The target was uridine 5'-monophosphate synthase from Ditrysia, an enzyme of pyrimidine biosynthesis, of which the sequence may represent a single domain. Its site combined loops, strands and helices, and offered charged, polar and hydrophobic side chains to a three-helix minibinder of 71 residues. All structures and binding effects described here were computed rather than measured.

Target sequence: MSLQELGVQLFDAGAVRLGDIEAKLGRRTPFYFDLRVVVSHPHIMMAIAQQLQVLSSEIEHDILCGVPYAALPFAAVMSVNTNTPMIMKRKETKMYATKKILEGVFEKNQNCLVVEDVVTSGGSLLETVTTLRDEGLAVTHAVVVLDREQGGASVLAANGVRVKALFTMTELVNILRDAGRISDETVQIVSDHIKQCQFGMKDNFEQLTAPL

Starting binder: MTEEEKKAETERIRQELLKAARELKEDLKENDYVAIRLQRIIDFVENTGDELMEYVPIIDAYLEEFDYKYR

In silico complex, binder last:
């Protein structure tokens, strides 16, 4: 399955919605991306994993780390297909919680490739990178399904992590327009939103919202 | 648009953002880290003057990110 076909299937399955969308909480947004629905579409789930495997083949790694929850199925399929060991990061919810937040077996100094679904602000991915590095793992790359082009990849680069994506938001909207799924007006709305909404551009606000 | 109309629109948007952020904080209250960050957003929205409108897109993006990543 080509990236063009995959982009169309993600849209048709409802993982990508564009235009004037009512997001959760009653707010309006020009786009909504939800890869969690993909677990109900095994052929799309396999195609994502296979495309992430292509990106991963260019990257030296000993183990994979899946980020909960949407990327865990992709990391698991990748692990089985390539016979690459996998670990998982747990979601930590309490500040006094247990110290065991990685599941699986690993050794210090292994090269760990992070698998994530979407890069937005970069905060969640950077939190995962920090956790892995604190446990002695080398982390230099992450593979993701979507880079929203809103500054998250730059945040990771500043912290020594290269993000490689199946799609940028620009590529995805062009694929969908060329396939007749969205109008040129929708492409413009999305493009304008990306330019207007860059993480890291409002420093006084961004510091308030930074991960603890 | 008059200055009075701009201020009224800002206050309408402020209340919509507060409602959304407070509902999200209640929904995610079991996550200590996220609850703190959401309260900081709430405080920012409450205390920011007319320039709030410059932040609306990024505030919406953070609320969407928190809802997606932490729900």
């Amino acid at each position: 399955m080509s990236l063009q076909e995959l982009g169309v299937q993600l849209f048709d399955a409802g993982a990508v919605r564009l235009g004037d969308i009512e997001a959760k909480l009653g707010r309006r947004t020009p786009f909504y991306f939800d890869l969690r629905v993909v677990v109900s579409h095994p052929h799309i789930m396999m195609a994502i994993a296979q495309q992430l495997q292509v990106l991963s083949s260019e990257i030296e790694h000993d183990i994979l780390c899946g980020v909960p929850y949407a990327a865990l199925p992709f990391a698991a399929v990748m692990s089985v297909n390539t016979n690459t060991p996998m670990i998982m990061k747990r979601k930590e919810t309490k500040m006094y919680a247990t110290k065991k937040i990685l599941e699986g077996v690993f050794e210090k100094n292994q090269n760990c490739l992070v698998v994530e679904d979407v890069v937005t602000s970069g905060g969640s991915l950077l939190e995962t990178v920090t956790t892995l590095r604190d446990e002695g793992l080398a982390v230099t790359h992450a593979v993701v399904v979507l880079d929203r082009e809103q500054g998250g990849a730059s945040v990771l680069a500043a912290n020594g992590v290269r993000v490689k994506a199946l799609f940028t938001m620009t590529e995805l909207v062009n694929i969908l327009r060329d396939a007749g799924r969205i109008s040129d007006e929708t492409v413009q709305i999305v493009s304008d939103h990306i330019k207007q909404c860059q993480f890291g551009m409002k420093d006084n606000f961004e510091q308030l919202t930074a991960p603890l | 648009m008059t200055e009075e109309e701009k201020k009224a629109e800002t206050e309408r948007i402020r209340q919509e953002l507060l409602k959304a952020a407070r509902e999200l904080k209640e929904d995610l209250k079991e996550n200590d880290y996220v609850a703190i960050r959401l309260q900081r957003i709430i405080d920012f929205v409450e205390n920011t003057g007319d320039e709030l409108m410059e932040y609306v897109p990024i505030i919406d993006a953070y609320l969407e990110e928190f809802d997606y990543k932490y729900r």

Each mutant was made from, and compared with, the best design so far, termed the incumbent.

Following E23D, the target was predicted to be bound about as well as by the incumbent. Glu23, in the binder's first helix, only grazed target Leu25, so the shorter aspartate, which made no lasting contact, had little to lose.

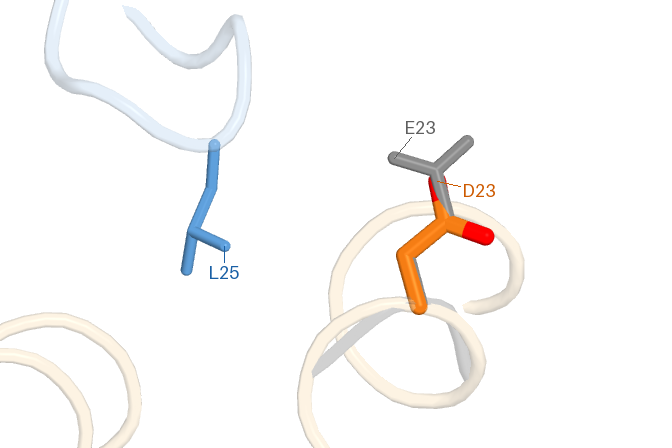
E23D beside target Leu25, with the old side chain gray, the new one orange and target residues blue. The close-ups each come from a single predicted structure, whose polar contacts are dashed; the description keeps to bonds found in a majority of the models.

The modelled interface for N31A was far worse than the incumbent's. Asn31, in the loop preceding the binder's second helix, had rested against target Thr93, whereas the mutant could not be placed reliably. Asparagine may have helped shape this loop, since one contact hardly explained so large a loss.

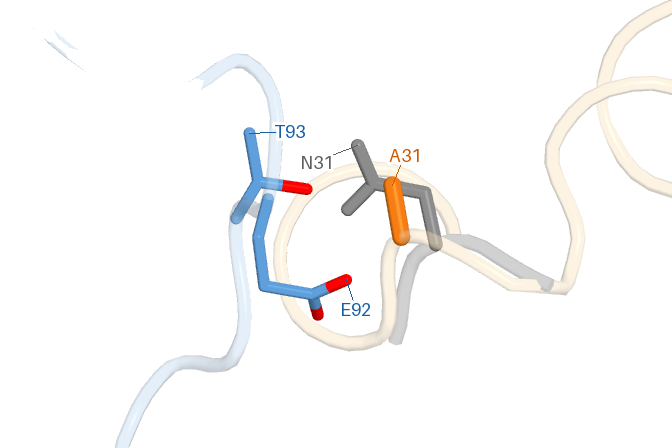
N31A with target Glu92 and Thr93.

Within the binder, R37M with R40I decreased predicted affinity. These second-helix arginines had donated hydrogen bonds to the backbone of target Thr209 and Leu208, respectively. Neither hydrophobic replacement could do so, which may explain why no dependable pose emerged.

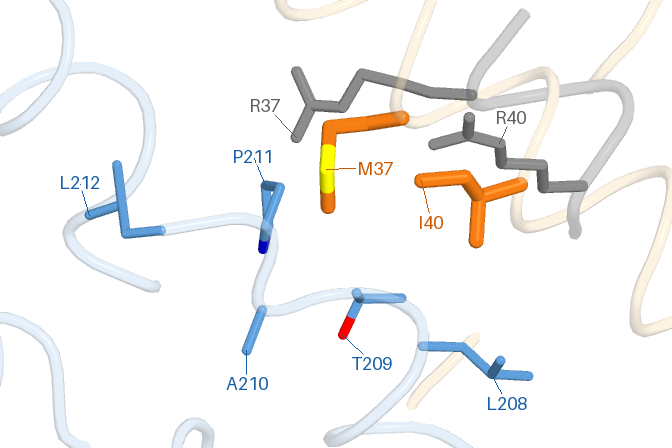
R37M and R40I with target residues Leu208 to Leu212.

With E30D and A61D, the target was expected to be bound better. In the third helix, Ala61 had merely touched target Phe199; aspartate kept that contact and added a salt bridge to target Arg148 and hydrogen bonds to target Gln150 and His193. Asp30, in the loop, lost the glutamate's bonds to target Lys94. Asp61 was thus the likelier contributor, although neither substitution was tested alone. This mutant became the incumbent.

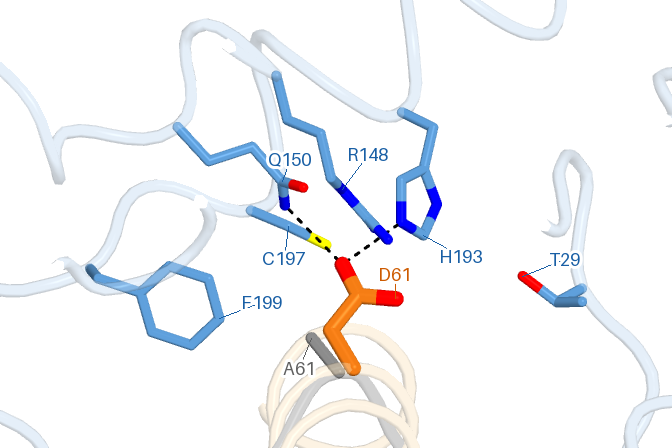
A61D with target Arg148, Gln150, His193 and Phe199.

The interface for E26K, D61S and Y62R together was likely worse. Binder position 26 made no steady contact either way. Ser61 retained the bond to target Gln150 but surrendered those to target Arg148 and His193, while Arg62 bonded to target Ser121 and lost the tyrosine's packing on target Thr209. Removing an acid and adding a base near Arg148 plausibly both hurt.

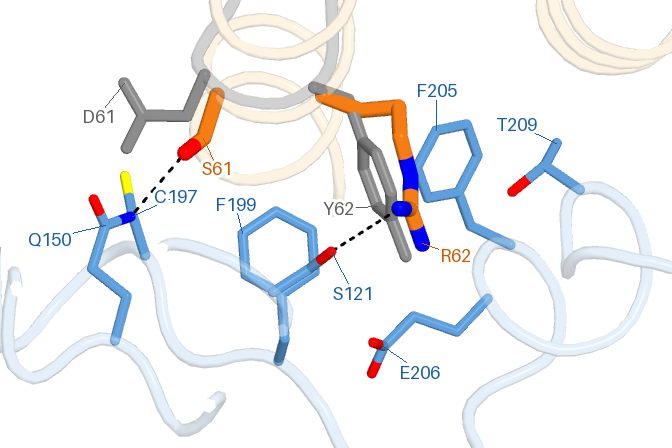
D61S and Y62R with target Ser121, Gln150, Phe199 and Thr209.

L63T left predicted affinity essentially unaltered. Leu63, in the third helix, had only brushed target Leu25, and threonine made no persistent contact, suggesting a peripheral position.

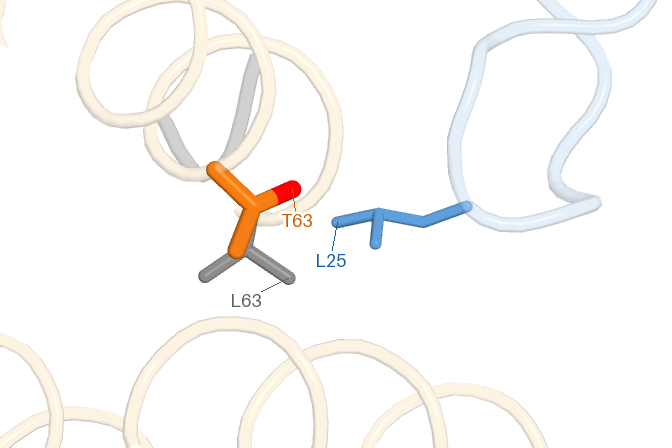
L63T beside target Leu25.

Following R40M and E65P, binding was predicted to be far weaker, and the pose became uncertain. Binder Arg40 had lain against target Leu208, and Glu65 had hydrogen-bonded to both the side chain and backbone of target Ser121. Proline could not make those bonds and probably distorted the third helix, though the methionine may have contributed.

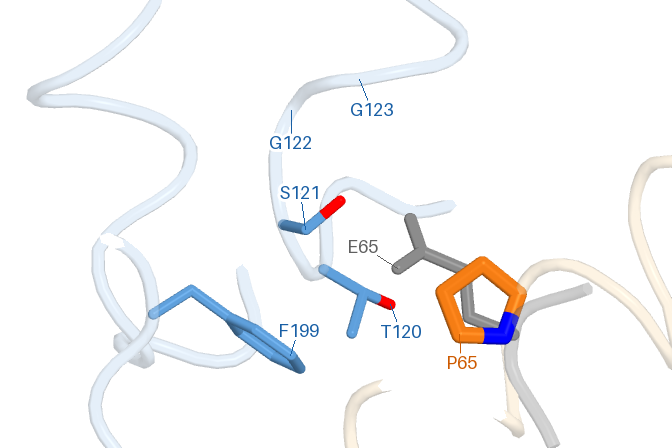
E65P, overlaid on the earlier design's pose, with target Thr120 to Gly123.

The computed interface for F44I, I58F and R71W was poorer than the incumbent's. Ile44, in the second helix, exchanged contact with target Leu208 for Asn204. Phe58, in the third, reached target Gln196 and Gln198 but left Phe205, perhaps being too bulky for the isoleucine's place. Terminal Trp71 relieved a like-charge approach to target Lys24 but lost a backbone bond to target Lys91.

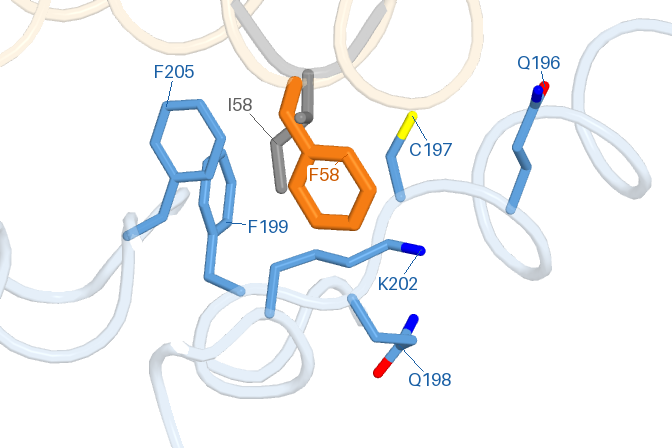
I58F with target Gln196 to Phe199, Lys202 and Phe205.

Combining N31E, I58Y and E65Q sharply decreased predicted affinity. Binder Glu31 lost the asparagine's hydrogen bond to target Thr93 and lay against target Tyr96 instead. Neutral Gln65 kept a bond to the side chain of target Ser121 but not to its backbone. Tyr58 actually touched more of the target, including the Gln196 backbone, so additional contacts did not ensure a better design.

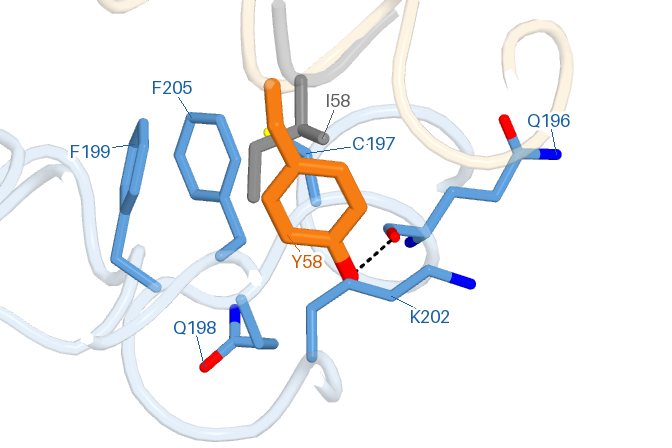
I58Y with target Gln196 to Phe199, Lys202 and Phe205.

After R37Q, the target was predicted to be bound more tightly. Binder Arg37 had bonded to the backbone of target Ala210, whereas glutamine only skimmed target Leu208, Ala210 and Leu212. The benefit was perhaps indirect, with a smaller side chain letting the binder settle: Tyr33 gained packing on target Leu212, and Asp30 a backbone bond with target Lys94. The substitution was carried forward.

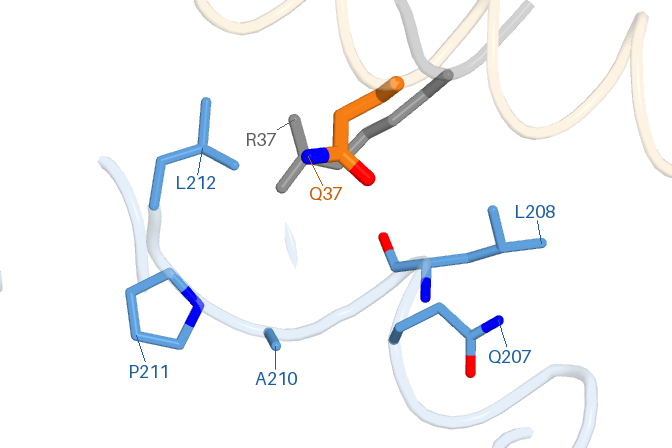
R37Q with target Gln207, Leu208 and Ala210 to Leu212.

The interface for L17F, Q37S and R71Y was likely equal to the incumbent's. Phe17, in the first helix, added target Leu25 to the leucine's contact with target Arg27. Ser37 made no steady contact, and Tyr71 preserved the bond to target Lys91, which required only the binder's backbone.

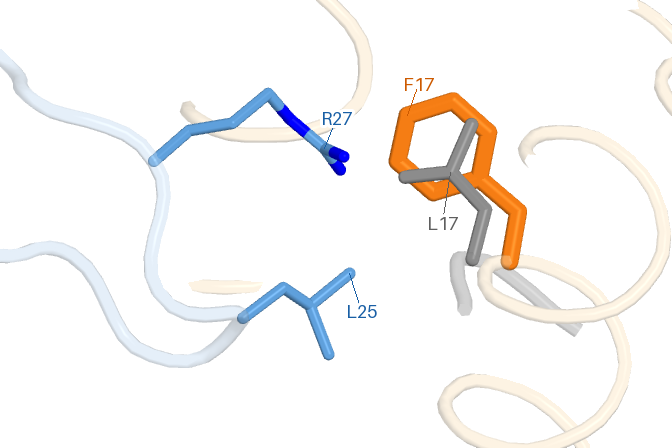
L17F with target Leu25 and Arg27.

Together, L17R, F44A and E64D lowered predicted affinity. Binder Arg17 largely withdrew from the like-charged target Arg27, and Ala44 offered target Phe205 much less surface than phenylalanine. Asp64 formed a salt bridge to target Arg27, but binder Glu16 and Asp60 lost theirs, so the new pairing apparently displaced existing ones.

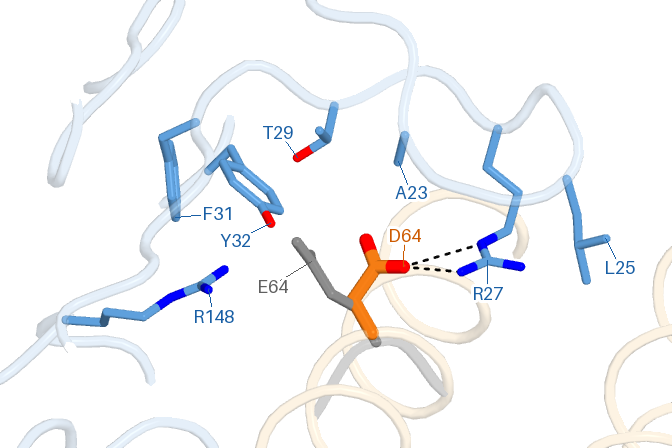
E64D with target Leu25, Arg27, Tyr32 and Arg148.

Following Y68Q, binding was expected to match the incumbent's. Tyr68, late in the third helix, had packed against target Asp34 and Arg36 and bonded to target Asp117 and the Leu35 backbone. Glutamine bonded instead to target Tyr32 and the Phe33 backbone, seemingly an even exchange.

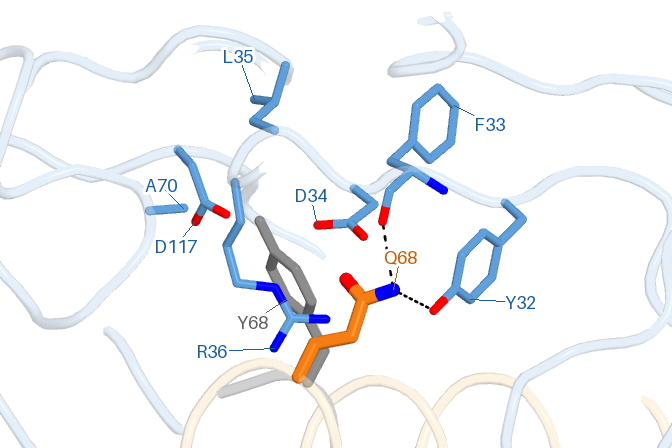
Y68Q with target Tyr32 to Arg36 and Asp117.

The modelled interface for E64M, D67Y and Y68Q was better than the incumbent's. Where binder Glu64 had made only glancing contacts, methionine packed against target Ala23, Lys24 and Tyr32. Tyr67 traded a salt bridge with target Lys24 for packing on it and Leu25, while Gln68 again bonded to the target's Phe33 backbone. Since Y68Q alone had been neutral, the gain probably involved nonpolar packing by Met64, Tyr67 or both. All three substitutions entered the incumbent.

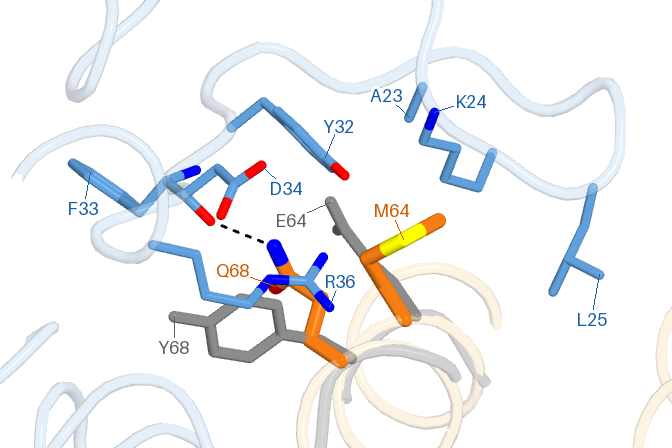
Y68Q and E64M with target Ala23 to Leu25, Tyr32 and Phe33.

M1Q, T10I and V45I made no appreciable difference to predicted affinity. These positions, at the binder's amino terminus and in its first and second helices, had no steady contact with the target before or after.

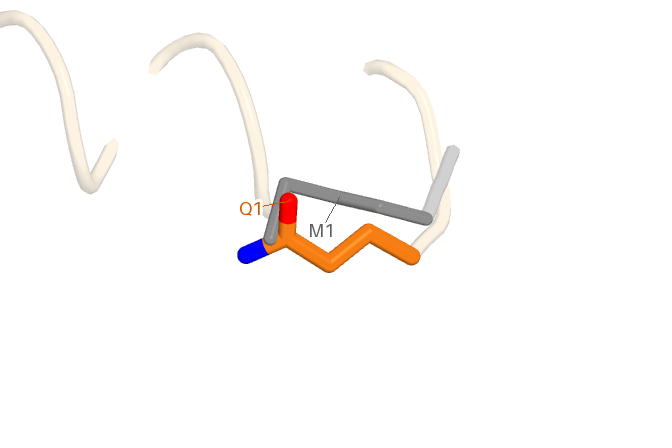
M1Q, with no target residue close enough to be drawn.

With M1Q, A8E and T48I, the target was predicted to be bound about equally well. Neither the binder's terminus, position 8 in the first helix nor position 48 in a loop engaged the target, which presumably explained their tolerance.

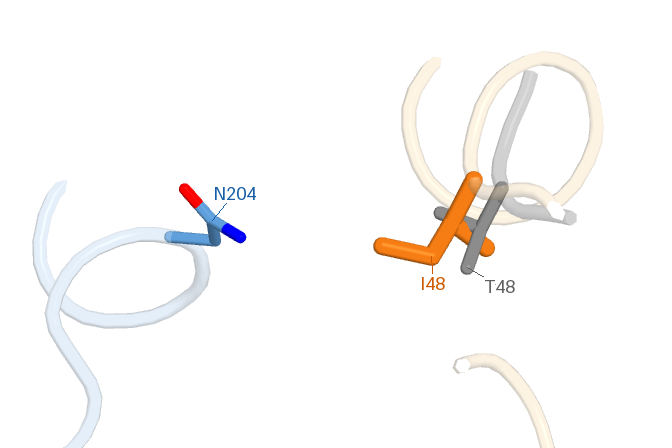
T48I with target Asn204.

The interface for N31Q, F44Q and Y67Q was likely worse. Binder Gln31 lost the asparagine's bond to the backbone of target Lys91, and the loop's contacts shifted toward target Glu92, bringing binder Asp32 near a like charge. Polar Gln44 kept target Phe205 but lost Leu208, and Gln67 abandoned target Lys24 and Leu25. Any of these losses could have mattered.

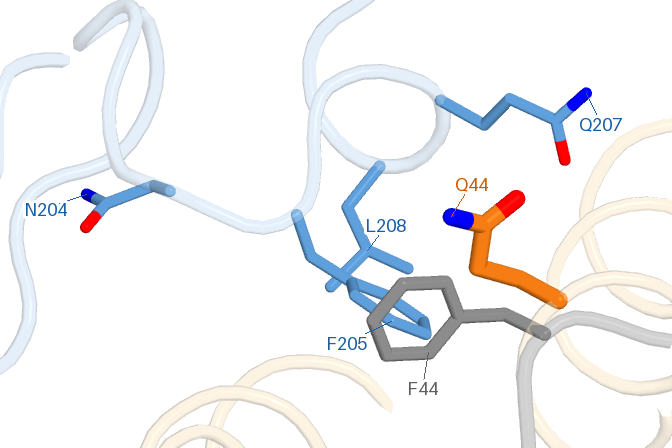
F44Q with target Asn204, Phe205, Gln207 and Leu208.

F44L did not appreciably alter predicted affinity. Binder Phe44 had touched target Asn204, Phe205 and Leu208, whereas leucine retained only Phe205. An aromatic ring therefore appeared dispensable here.

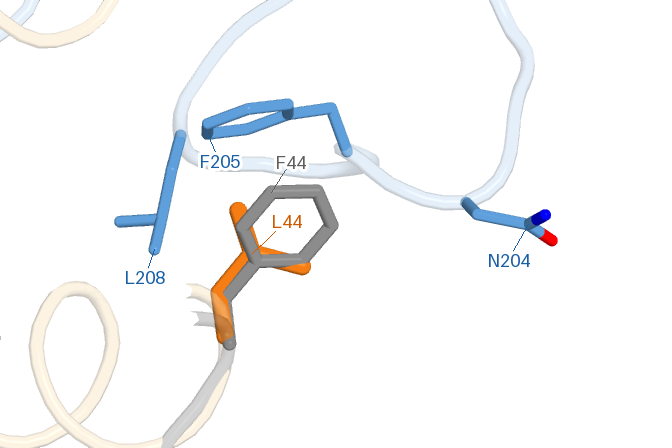
F44L with target Asn204, Phe205 and Leu208.

The best design overall carried E30D, R37Q, A61D, E64M, D67Y and Y68Q. It was predicted to bind far better than the starting design, through a confidently modelled interface.

Final binder: MTEEEKKAETERIRQELLKAARELKEDLKDNDYVAIQLQRIIDFVENTGDELMEYVPIIDDYLMEFYQKYR

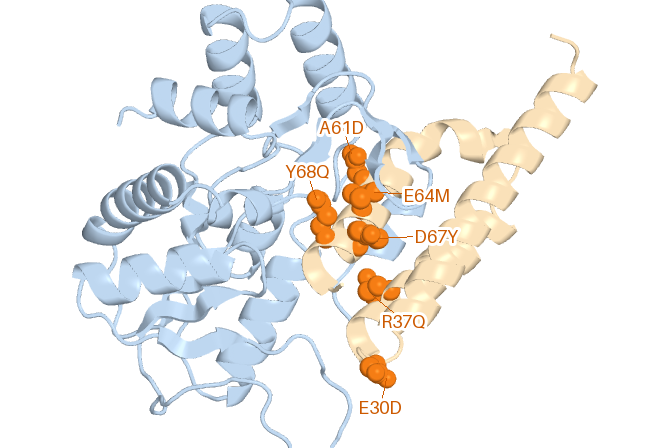
The final complex, with the target pale blue, the binder pale orange and side chains differing from the start as orange spheres.

The predictions favored an interface carried mainly by the binder's third helix. Aspartate suited position 61, facing target Arg148, Gln150 and His193; glutamate suited 65, bonding to target Ser121 and Ser124; and methionine at 64 with tyrosine at 67 suited the surface around target Lys24. Binder Lys69 paired with target Glu116 and Asp117, and Glu16 and Asp60 with target Arg27, although these binder residues were never varied.

Around target Phe199 and Phe205, the models favored binder Ile58, Tyr62 and either phenylalanine or leucine at 44. They also preferred binder Asn31 in the loop, Arg40 reaching the target's backbone, and a smaller polar residue than arginine at 37. The clearest change to avoid was alanine at 31. Proline at 65, aromatics at 58, hydrophobic replacements at 40 and arginine at 17 or 62 also appeared unfavorable, but were tested only alongside other substitutions. Changes away from the interface brought no predicted benefit.